This site asks a binder to handle oil and charge side by side. On the target, a DUF4326 domain-containing protein from the Terrabacteria group, hydrophobic side chains lie among glutamates and arginines, and burying a charge without a partner is costly. The binder is an antibody Fv. All structures and binding outcomes here come from computation, not experiment.

Target sequence: MQKVVNRRKDREEVYIGRGSKWGNPFKVGEHGAKGECVQLFTEWICRGEGRYLLNQLGELEGKTLGCYCAPKGGTDHTHRPWVCHGQVLLALLQHRRAKLSRRAAA

Starting binder: VH: EVQLQQSGAELVKPGASVKLSCTASGFSVTSKFMHWVKQRPEQGLEWIGRILRKLGLLKYDPKFQGKATITADTSSNAAYLQLSSLTSEDTAVYFCARGPFQLYYWGQGTLVTVSS VL: DIVLTQSPASLAVSLGQRATISCRASESVSDIVSEYMHWYQQKPGQPPKLLIYRVSNLQSGIPTRFSGSGSRTDFTLTINPVEADDVATYYCQQSLNFPLAFGGGTKLEIK

A model of the two together, with the target as the first chain:
Amino acid sequence: MQKVVNRRKDREEVYIGRGSKWGNPFKVGEHGAKGECVQLFTEWICRGEGRYLLNQLGELEGKTLGCYCAPKGGTDHTHRPWVCHGQVLLALLQHRRAKLSRRAAA
Amino acid sequence: EVQLQQSGAELVKPGASVKLSCTASGFSVTSKFMHWVKQRPEQGLEWIGRILRKLGLLKYDPKFQGKATITADTSSNAAYLQLSSLTSEDTAVYFCARGPFQLYYWGQGTLVTVSS
Amino acid sequence: DIVLTQSPASLAVSLGQRATISCRASESVSDIVSEYMHWYQQKPGQPPKLLIYRVSNLQSGIPTRFSGSGSRTDFTLTINPVEADDVATYYCQQSLNFPLAFGGGTKLEIK
Repeated sequence: MQKVVNRRKDREEVYIGRGSKWGNPFKVGEHGAKGECVQLFTEWICRGEGRYLLNQLGELEGKTLGCYCAPKGGTDHTHRPWVCHGQVLLALLQHRRAKLSRRAAA
Repeated sequence: EVQLQQSGAELVKPGASVKLSCTASGFSVTSKFMHWVKQRPEQGLEWIGRILRKLGLLKYDPKFQGKATITADTSSNAAYLQLSSLTSEDTAVYFCARGPFQLYYWGQGTLVTVSS
Repeated sequence: DIVLTQSPASLAVSLGQRATISCRASESVSDIVSEYMHWYQQKPGQPPKLLIYRVSNLQSGIPTRFSGSGSRTDFTLTINPVEADDVATYYCQQSLNFPLAFGGGTKLEIK
């Protein structure tokens, strides 16, 4: 299954960190604690100024995501508490796949 | 220690404008979400809007569009609420608060009285 | 807009007993990450004070006799046991969608 990996440790197919359009605009320490910045990213991408990216999620489908905030060995959206905005993107991708499967079956 | 100190009570005439201040100590006001909340006498709380000045994020309740203007300033380390075209419906206590989702810190409130 | 309906509007409870305050949202206040319902206490002449965030997380410094539960549209604040210091008005607040919204409040009195 798809993972987000730490770019210092593993090779990614798509970079999702600072400087990319997928980056979390909220900095730990400045805008909130680590978990708070993940929640701010969720608000921003789902309901805020970043929601245009929801129509672009297909770019990430099936690809290993990379940033500097992922733990060693990588992670995915099934591992709580979330520490990386990449876990939010993976959850959104899983939700998107489930919706598309329901439409195809109906 | 995080503190939010609000400006003093205002007595104003209908049709005028007023600008309320909320001065932060213990943090930079422009780097945090700052909210304004209205409470009319013996009534509940109404969210007016919020600002994260450093990232240029600003949001209002549509009910306050045109009525309220929220700003924040680094040099004064304060958030501001300006209310225009005041009517008796604007008589209330106005709170500033800090928090991204839930509101962790609150100012003491500023009473605005609109009286003819 | 999400409307929050609190019940009851007022509540009288004997010292040492349980108080239960309900908040119902007109739409779910959940997303894929969390549920965005928060609770505040407000005493006369004071600003609101955060008690509980994201349904059931107790804010630092708040006594454990305050607890929260619920999901999607139905949420509950519980005070058990009620103490004299708990005389106040309690508000729920959602932060899922703009505009942010508060419930109408529930006044708690000691019987």

Numbering runs sequentially along each chain. Binder residues are marked heavy or light, and all others belong to the target. Each variant is built on and compared with the working design, the best so far.

## Light 96 and 97

In CDR3, light Leu96 rests against Arg47 and hydrogen-bonds to it through the backbone, while light Asn97 only grazes it. Is predicted binding worse or better with light Leu96→Phe + light Asn97→Asp?

Worse. The variant has no reliable modelled pose, so there are no new contacts to read and neither edit can be singled out. Both are dropped.

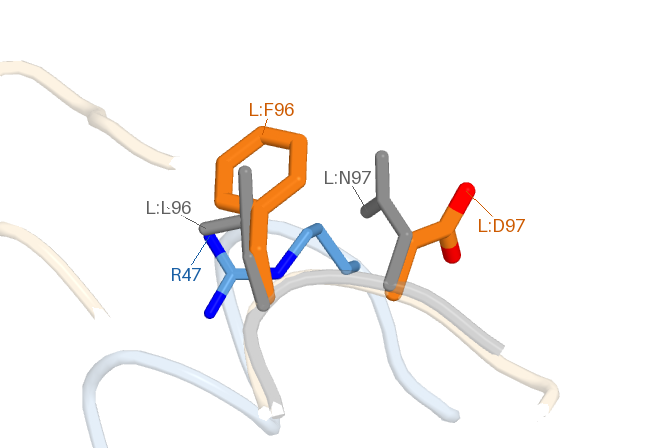
Light Leu96→Phe + light Asn97→Asp beside Arg47, with old side chains gray, new ones orange and target residues blue. Throughout, dashed lines are the polar contacts of just the one model drawn; a bond that most other predictions lack is treated as absent in the text.

## Heavy 54

Heavy Lys54, in CDR2, lies against Glu30 and forms a salt bridge with it. Would heavy Lys54→Asp be expected to make this binder worse or better?

Better, and the edit is kept. The aspartate just brushes His31, the salt bridge is gone, and light Arg54 loses a hydrogen bond to Gln39. These contacts do not explain the gain, though it suggests the bridge is dispensable.

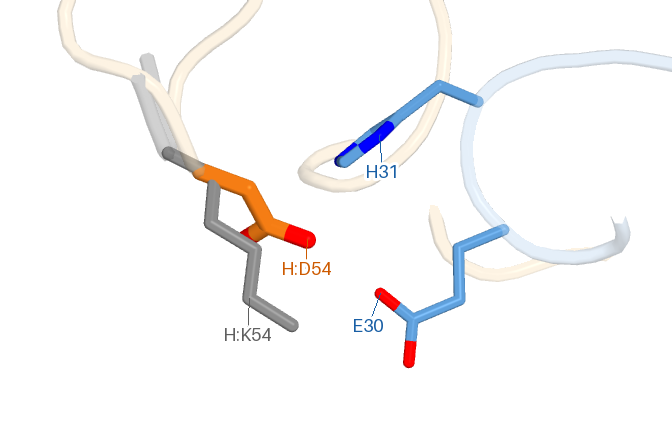
Heavy Lys54→Asp with Glu30 and His31.

## Heavy 55 and 101

Heavy Leu55 covers the loop residues Phe26 and His31. Heavy Phe101, in CDR3, lies along a helix at Gln39, Leu40 and Glu43. Good or bad for predicted binding: heavy Leu55→Ile + heavy Phe101→Val?

Very bad, with no dependable pose. Both positions stay hydrophobic, so shape may be the trouble: isoleucine branches nearer the backbone, and valine lacks the ring's reach.

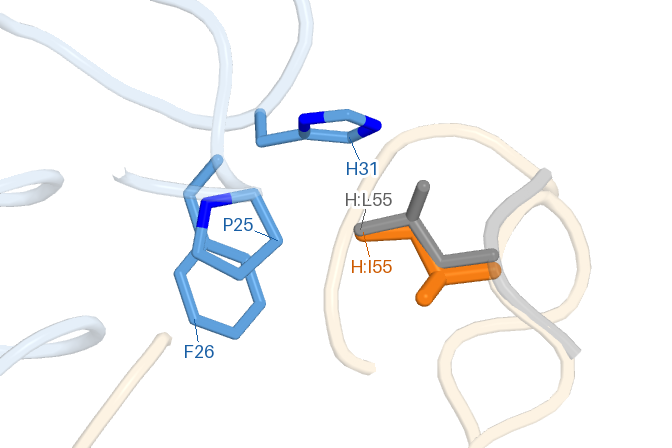
Heavy Leu55→Ile with Pro25, Phe26 and His31.

## Heavy 32 and 55

Heavy Lys32, in CDR1, hydrogen-bonds to the backbone of Glu30, and heavy Leu55 sits on Phe26 and His31. Is modelled binding worse or better with heavy Lys32→Gly + heavy Leu55→Pro?

Much worse, and no clear pose emerges. Glycine removes a side chain, while proline shortens one and constrains the backbone. Either could unsettle the hold on this target loop.

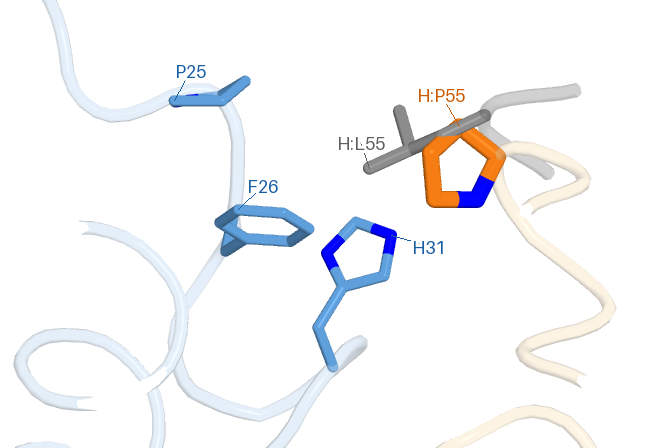
Heavy Leu55→Pro with Pro25, Phe26 and His31.

## Heavy 33 and light 97

Heavy Phe33 meets both Phe26 and Leu40, whereas light Asn97 hardly reaches Arg47. Hypothetically, would heavy Phe33→Pro + light Asn97→Gly make the predicted binding worse or better?

Far worse, without a trustworthy pose. Losing a ring from the hydrophobic patch may matter, as may the changed backbone preferences in both loops.

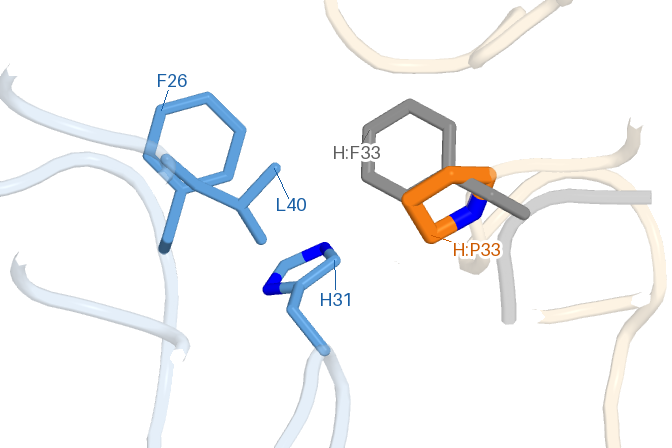
Heavy Phe33→Pro with Phe26, His31 and Leu40.

## Heavy 50 and 100

Heavy Arg50 forms a salt bridge with Glu43, and heavy Pro100 nestles against Glu36 and Leu40. Good or bad for computed binding: heavy Arg50→Ser + heavy Pro100→Lys?

Very bad, and the binder cannot be placed with confidence. Serine could leave Glu43 without its charge partner, and lysine may crowd a spot that suits a compact, nonpolar ring.

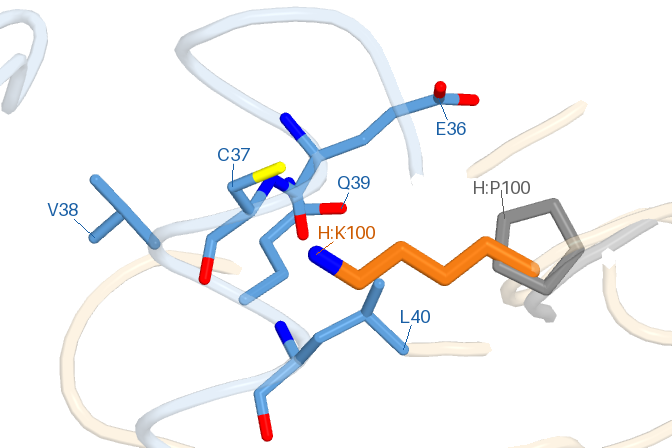
Heavy Pro100→Lys, laid onto the earlier design's pose, near Glu36, Gln39 and Leu40.

## Heavy 101 and light 97

Heavy Phe101 spans Gln39, Leu40 and Glu43, while light Asn97 skims Arg47. Is predicted binding worse or better with heavy Phe101→Trp + light Asn97→Val?

Much worse, with the pose unresolved. Tryptophan may be too bulky against the helix. Yet every variant replacing light Asn97 has lost ground, so that residue might instead be supporting its own loop.

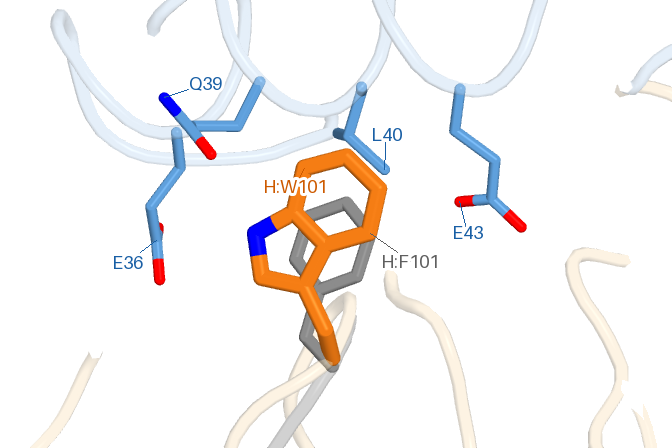
Heavy Phe101→Trp with Glu36, Gln39, Leu40 and Glu43.

## Heavy 55 and light 98

Heavy Leu55 contacts Phe26 and His31, and light Phe98 leans on Glu43. Would heavy Leu55→Gln + light Phe98→Arg be expected to make this binder worse or better?

Far worse, and no convincing pose appears. Glutamine probably covers Phe26 poorly. Arginine could in principle pair with Glu43, but it might also repel heavy Arg50, which already does so.

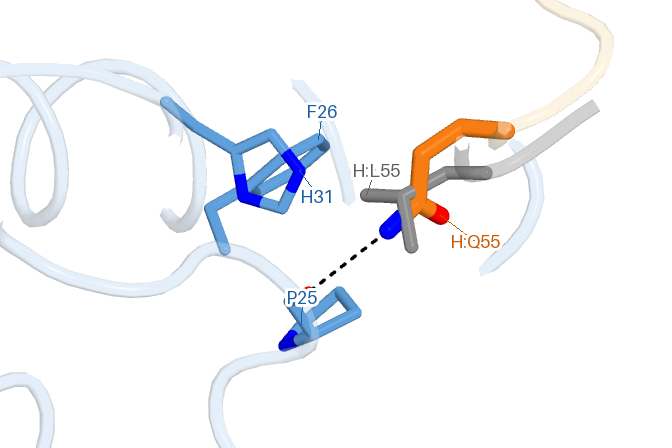
Heavy Leu55→Gln with Pro25, Phe26 and His31.

## Light 31

Light Asp31, in CDR1, forms a salt bridge with Arg47 in the starting design but only grazes Arg47 and Thr42 in the working design. Good or bad for predicted binding: light Asp31→Asn?

Very bad. The asparagine just reaches Arg80, and light Ile32 loses Leu92, although heavy Gln102 gains a hydrogen bond to Glu36 and light Tyr36 meets Gln39. Since the edit removes charge with little change in size, attraction to the nearby arginines probably matters more than the faint contacts suggest.

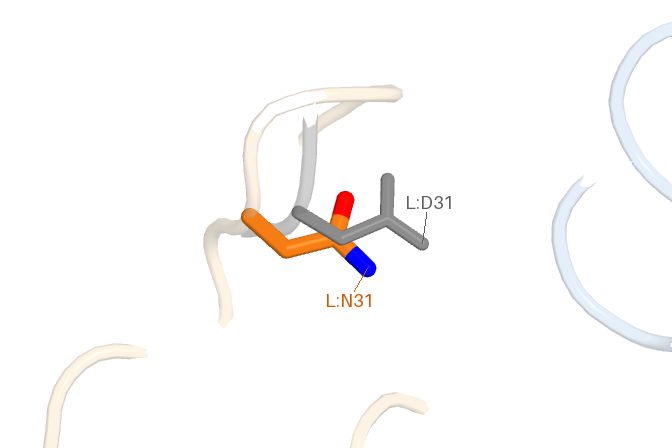
Light Asp31→Asn, with the old binder laid onto the new pose and no target residue close enough to draw.

## Light 100

Light Leu100, in CDR3, has no consistent contact with the target. Is modelled binding worse or better with light Leu100→Tyr?

Better, and it joins the working design. The tyrosine hydrogen-bonds to Glu43, and heavy Leu57 picks up contact with Glu49. A ring with a polar group plausibly suits the surroundings of Glu43 better than leucine, though the bond itself need not be the cause.

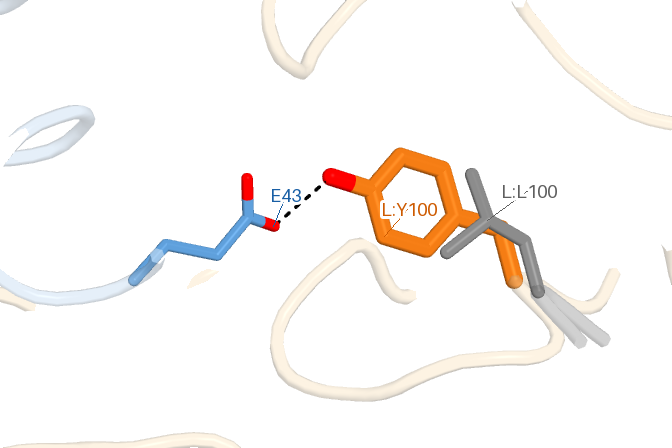
Light Leu100→Tyr with Glu43.

## Heavy 52 and light 32

Heavy Leu52 presses on Phe26 and His31. Light Ile32 touches Trp82 and makes a backbone hydrogen bond to Arg80. Hypothetically, would heavy Leu52→Pro + light Ile32→Val make the predicted binding worse or better?

Far worse, with no credible pose. Both edits trim hydrophobic contacts, and proline may also distort heavy CDR2, but their effects cannot be separated.

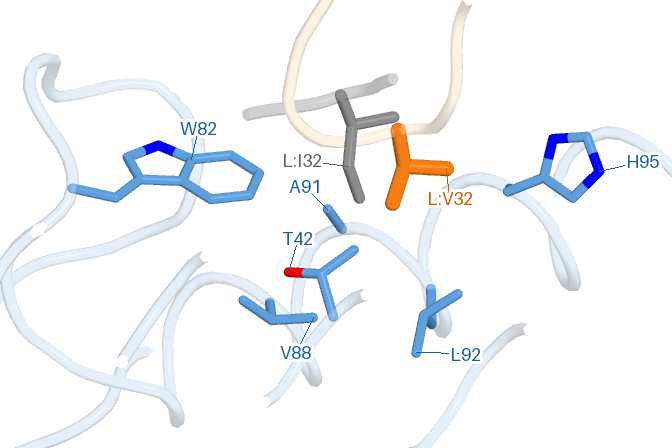
Light Ile32→Val with Thr42, Trp82, Val88, Ala91 and Leu92.

## Light 96

Light Leu96 still meets Arg47 through packing and a backbone hydrogen bond. Good or bad for computed binding: light Leu96→Phe by itself?

Neither good nor bad, so leucine stays. Phenylalanine keeps both contacts, as befits a bond that needs no particular side chain. This casts suspicion on light Asn97→Asp in the first variant, although the working design has since changed.

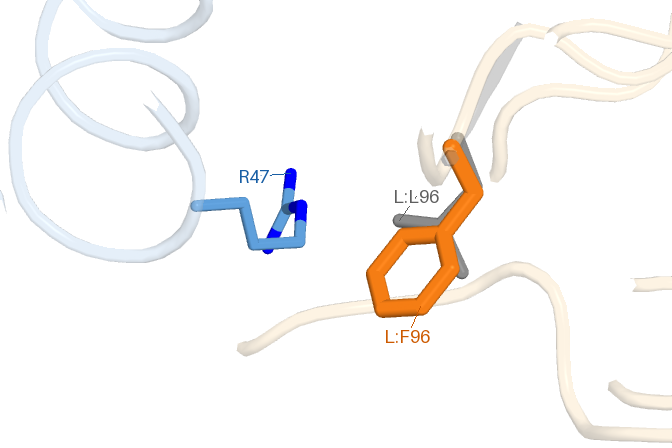
Light Leu96→Phe with Arg47.

## Heavy 102 and light 96

Heavy Gln102 now hydrogen-bonds to Glu36, and light Leu96 lies on Arg47. Is predicted binding worse or better with heavy Gln102→Thr + light Leu96→Glu?

Worse. The glutamate keeps the backbone bond and adds a salt bridge to Arg47, but the shorter threonine has no lasting target contact, and heavy Phe101 loses Glu43. The new bridge apparently fails to repay the lost bonding and packing.

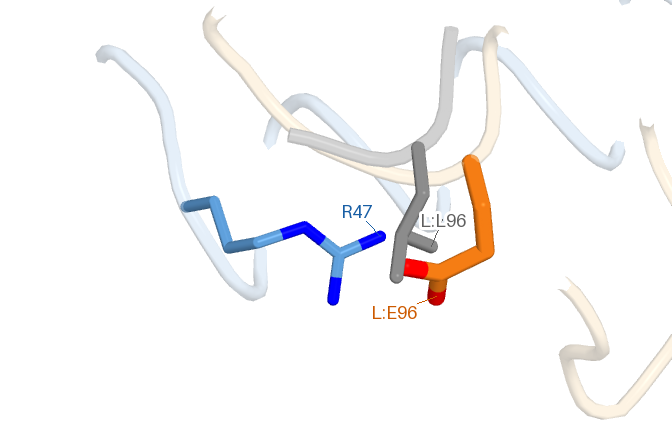
Light Leu96→Glu with Arg47.

## Heavy 55 and light 33

Heavy Leu55 fits against Pro25, Phe26 and His31, and light Val33 against Val38, Thr42 and Trp82. Would heavy Leu55→Trp + light Val33→Leu be expected to make this binder worse or better?

Much worse, and the pose is uncertain. Both side chains grow, so crowding at either site is a reasonable guess.

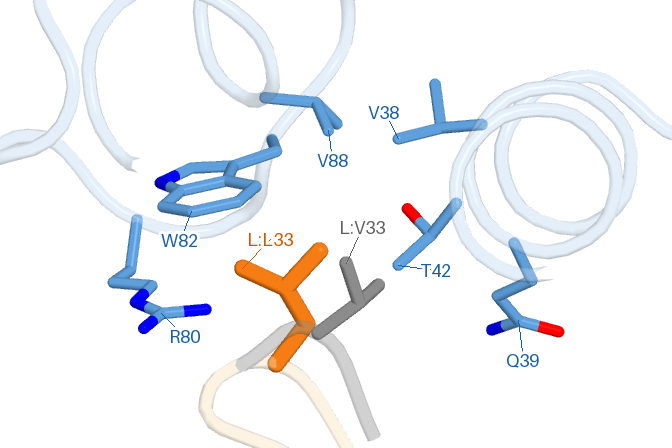
Light Val33→Leu, laid onto the earlier design's pose, near Val38, Thr42 and Trp82.

## Heavy 33 and light 34

Heavy Phe33 lies against Phe26 and Leu40, and light Ser34 against Gln39. Good or bad for predicted binding: heavy Phe33→His + light Ser34→Ala?

Good, and both carry forward. Histidine keeps Leu40 but gives up Phe26, alanine only brushes Gln39, and light Asp31 settles against Thr42 and Arg47. Slightly smaller side chains may let the binder seat better, with histidine retaining the flat ring that proline lacks. Neither edit can claim the gain alone.

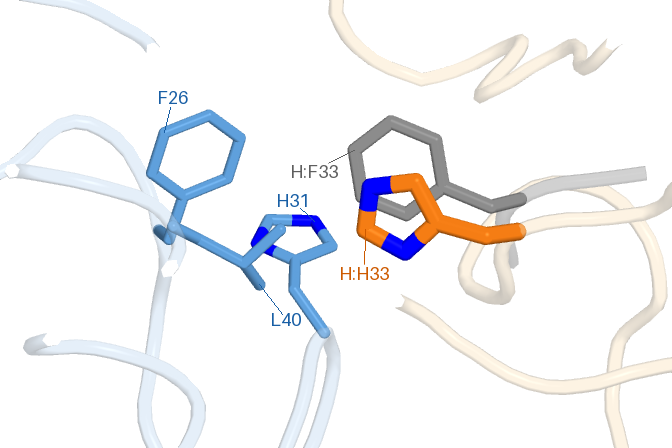
Heavy Phe33→His with Phe26, His31 and Leu40.

## Heavy 55

Heavy Leu55 rests on Pro25, Phe26 and His31. Is modelled binding worse or better with heavy Leu55→Asn?

Far worse, with no reliable pose, and this time the loss traces to one edit. Asparagine is near leucine in size but polar, so the patch probably needs nonpolar cover. The earlier paired losses with isoleucine, proline, glutamine and tryptophan fit a preference for leucine without proving it.

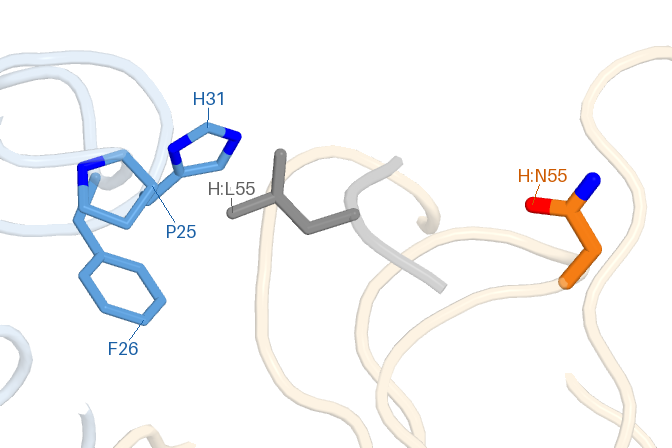
Heavy Leu55→Asn, laid onto the earlier design's pose, near Pro25, Phe26 and His31.

## Light 33 and 100

Light Val33 touches Val38, Gln39, Thr42 and Trp82, while light Tyr100 hydrogen-bonds to Glu43. Hypothetically, would light Val33→Ala + light Tyr100→His make the predicted binding worse or better?

Better, and both are kept. Alanine retains Thr42 and Trp82 and gains a backbone hydrogen bond to Arg80, and light Ile32 now reaches Thr42. Histidine makes no steady target contact, so the tyrosine's bond is not essential. A smaller residue may let light CDR1 sit closer, though the pairing leaves the credit open.

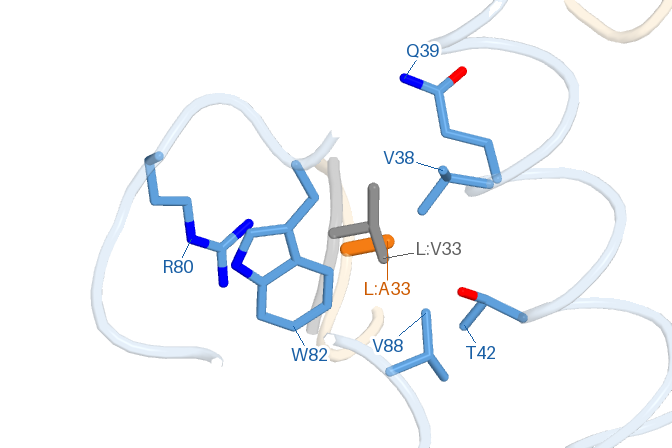
Light Val33→Ala with Val38, Gln39, Thr42, Arg80 and Trp82.

## What does this target want?

That last variant is the best overall, with a confidently modelled interface and far better predicted binding than the start. Its net edits are heavy Phe33→His + heavy Lys54→Asp + light Val33→Ala + light Ser34→Ala + light Leu100→His.

Final binder: VH: EVQLQQSGAELVKPGASVKLSCTASGFSVTSKHMHWVKQRPEQGLEWIGRILRDLGLLKYDPKFQGKATITADTSSNAAYLQLSSLTSEDTAVYFCARGPFQLYYWGQGTLVTVSS VL: DIVLTQSPASLAVSLGQRATISCRASESVSDIAAEYMHWYQQKPGQPPKLLIYRVSNLQSGIPTRFSGSGSRTDFTLTINPVEADDVATYYCQQSLNFPHAFGGGTKLEIK

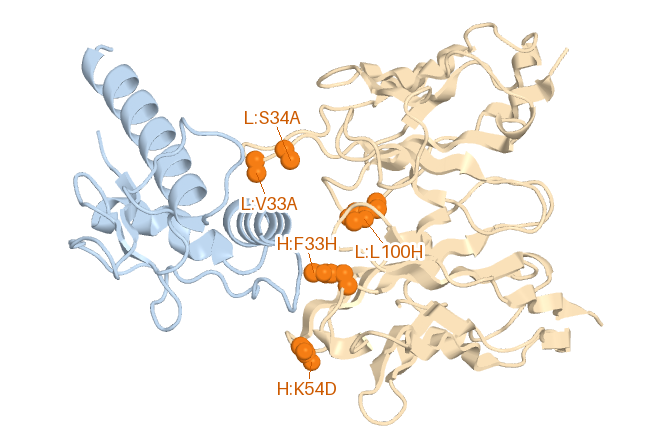
The whole final complex, with the target pale blue, the binder pale orange and side chains that differ from the start as orange spheres.

The predictions favor nonpolar cover for the loop around Phe26, from heavy Leu52, Leu57 and, most clearly, Leu55. Around Leu40 they favor compact heavy Pro100 and rings at heavy 33 and 101. Beside Thr42 and Trp82, they favor hydrophobic light Ile32 and small light Ala33, both bonding through the backbone to Arg80. Much of this rests on paired edits.

Among charges, the predictions favor light Asp31 opposite Arg47, and the best design retains heavy Arg50 opposite Glu43. A salt bridge is no guarantee, however: heavy 54 does better as aspartate than as lysine, despite ending up near the like-charged Glu30. Light 96 accepts leucine or phenylalanine, and light 100 appears to suit a polar ring.

The clearest things to avoid are a polar replacement for heavy Leu55 and loss of the charge at light 31. More tentatively, the predictions discourage new prolines in heavy CDR1 and CDR2, extra bulk at heavy 101 or light 33, and replacing light Asn97.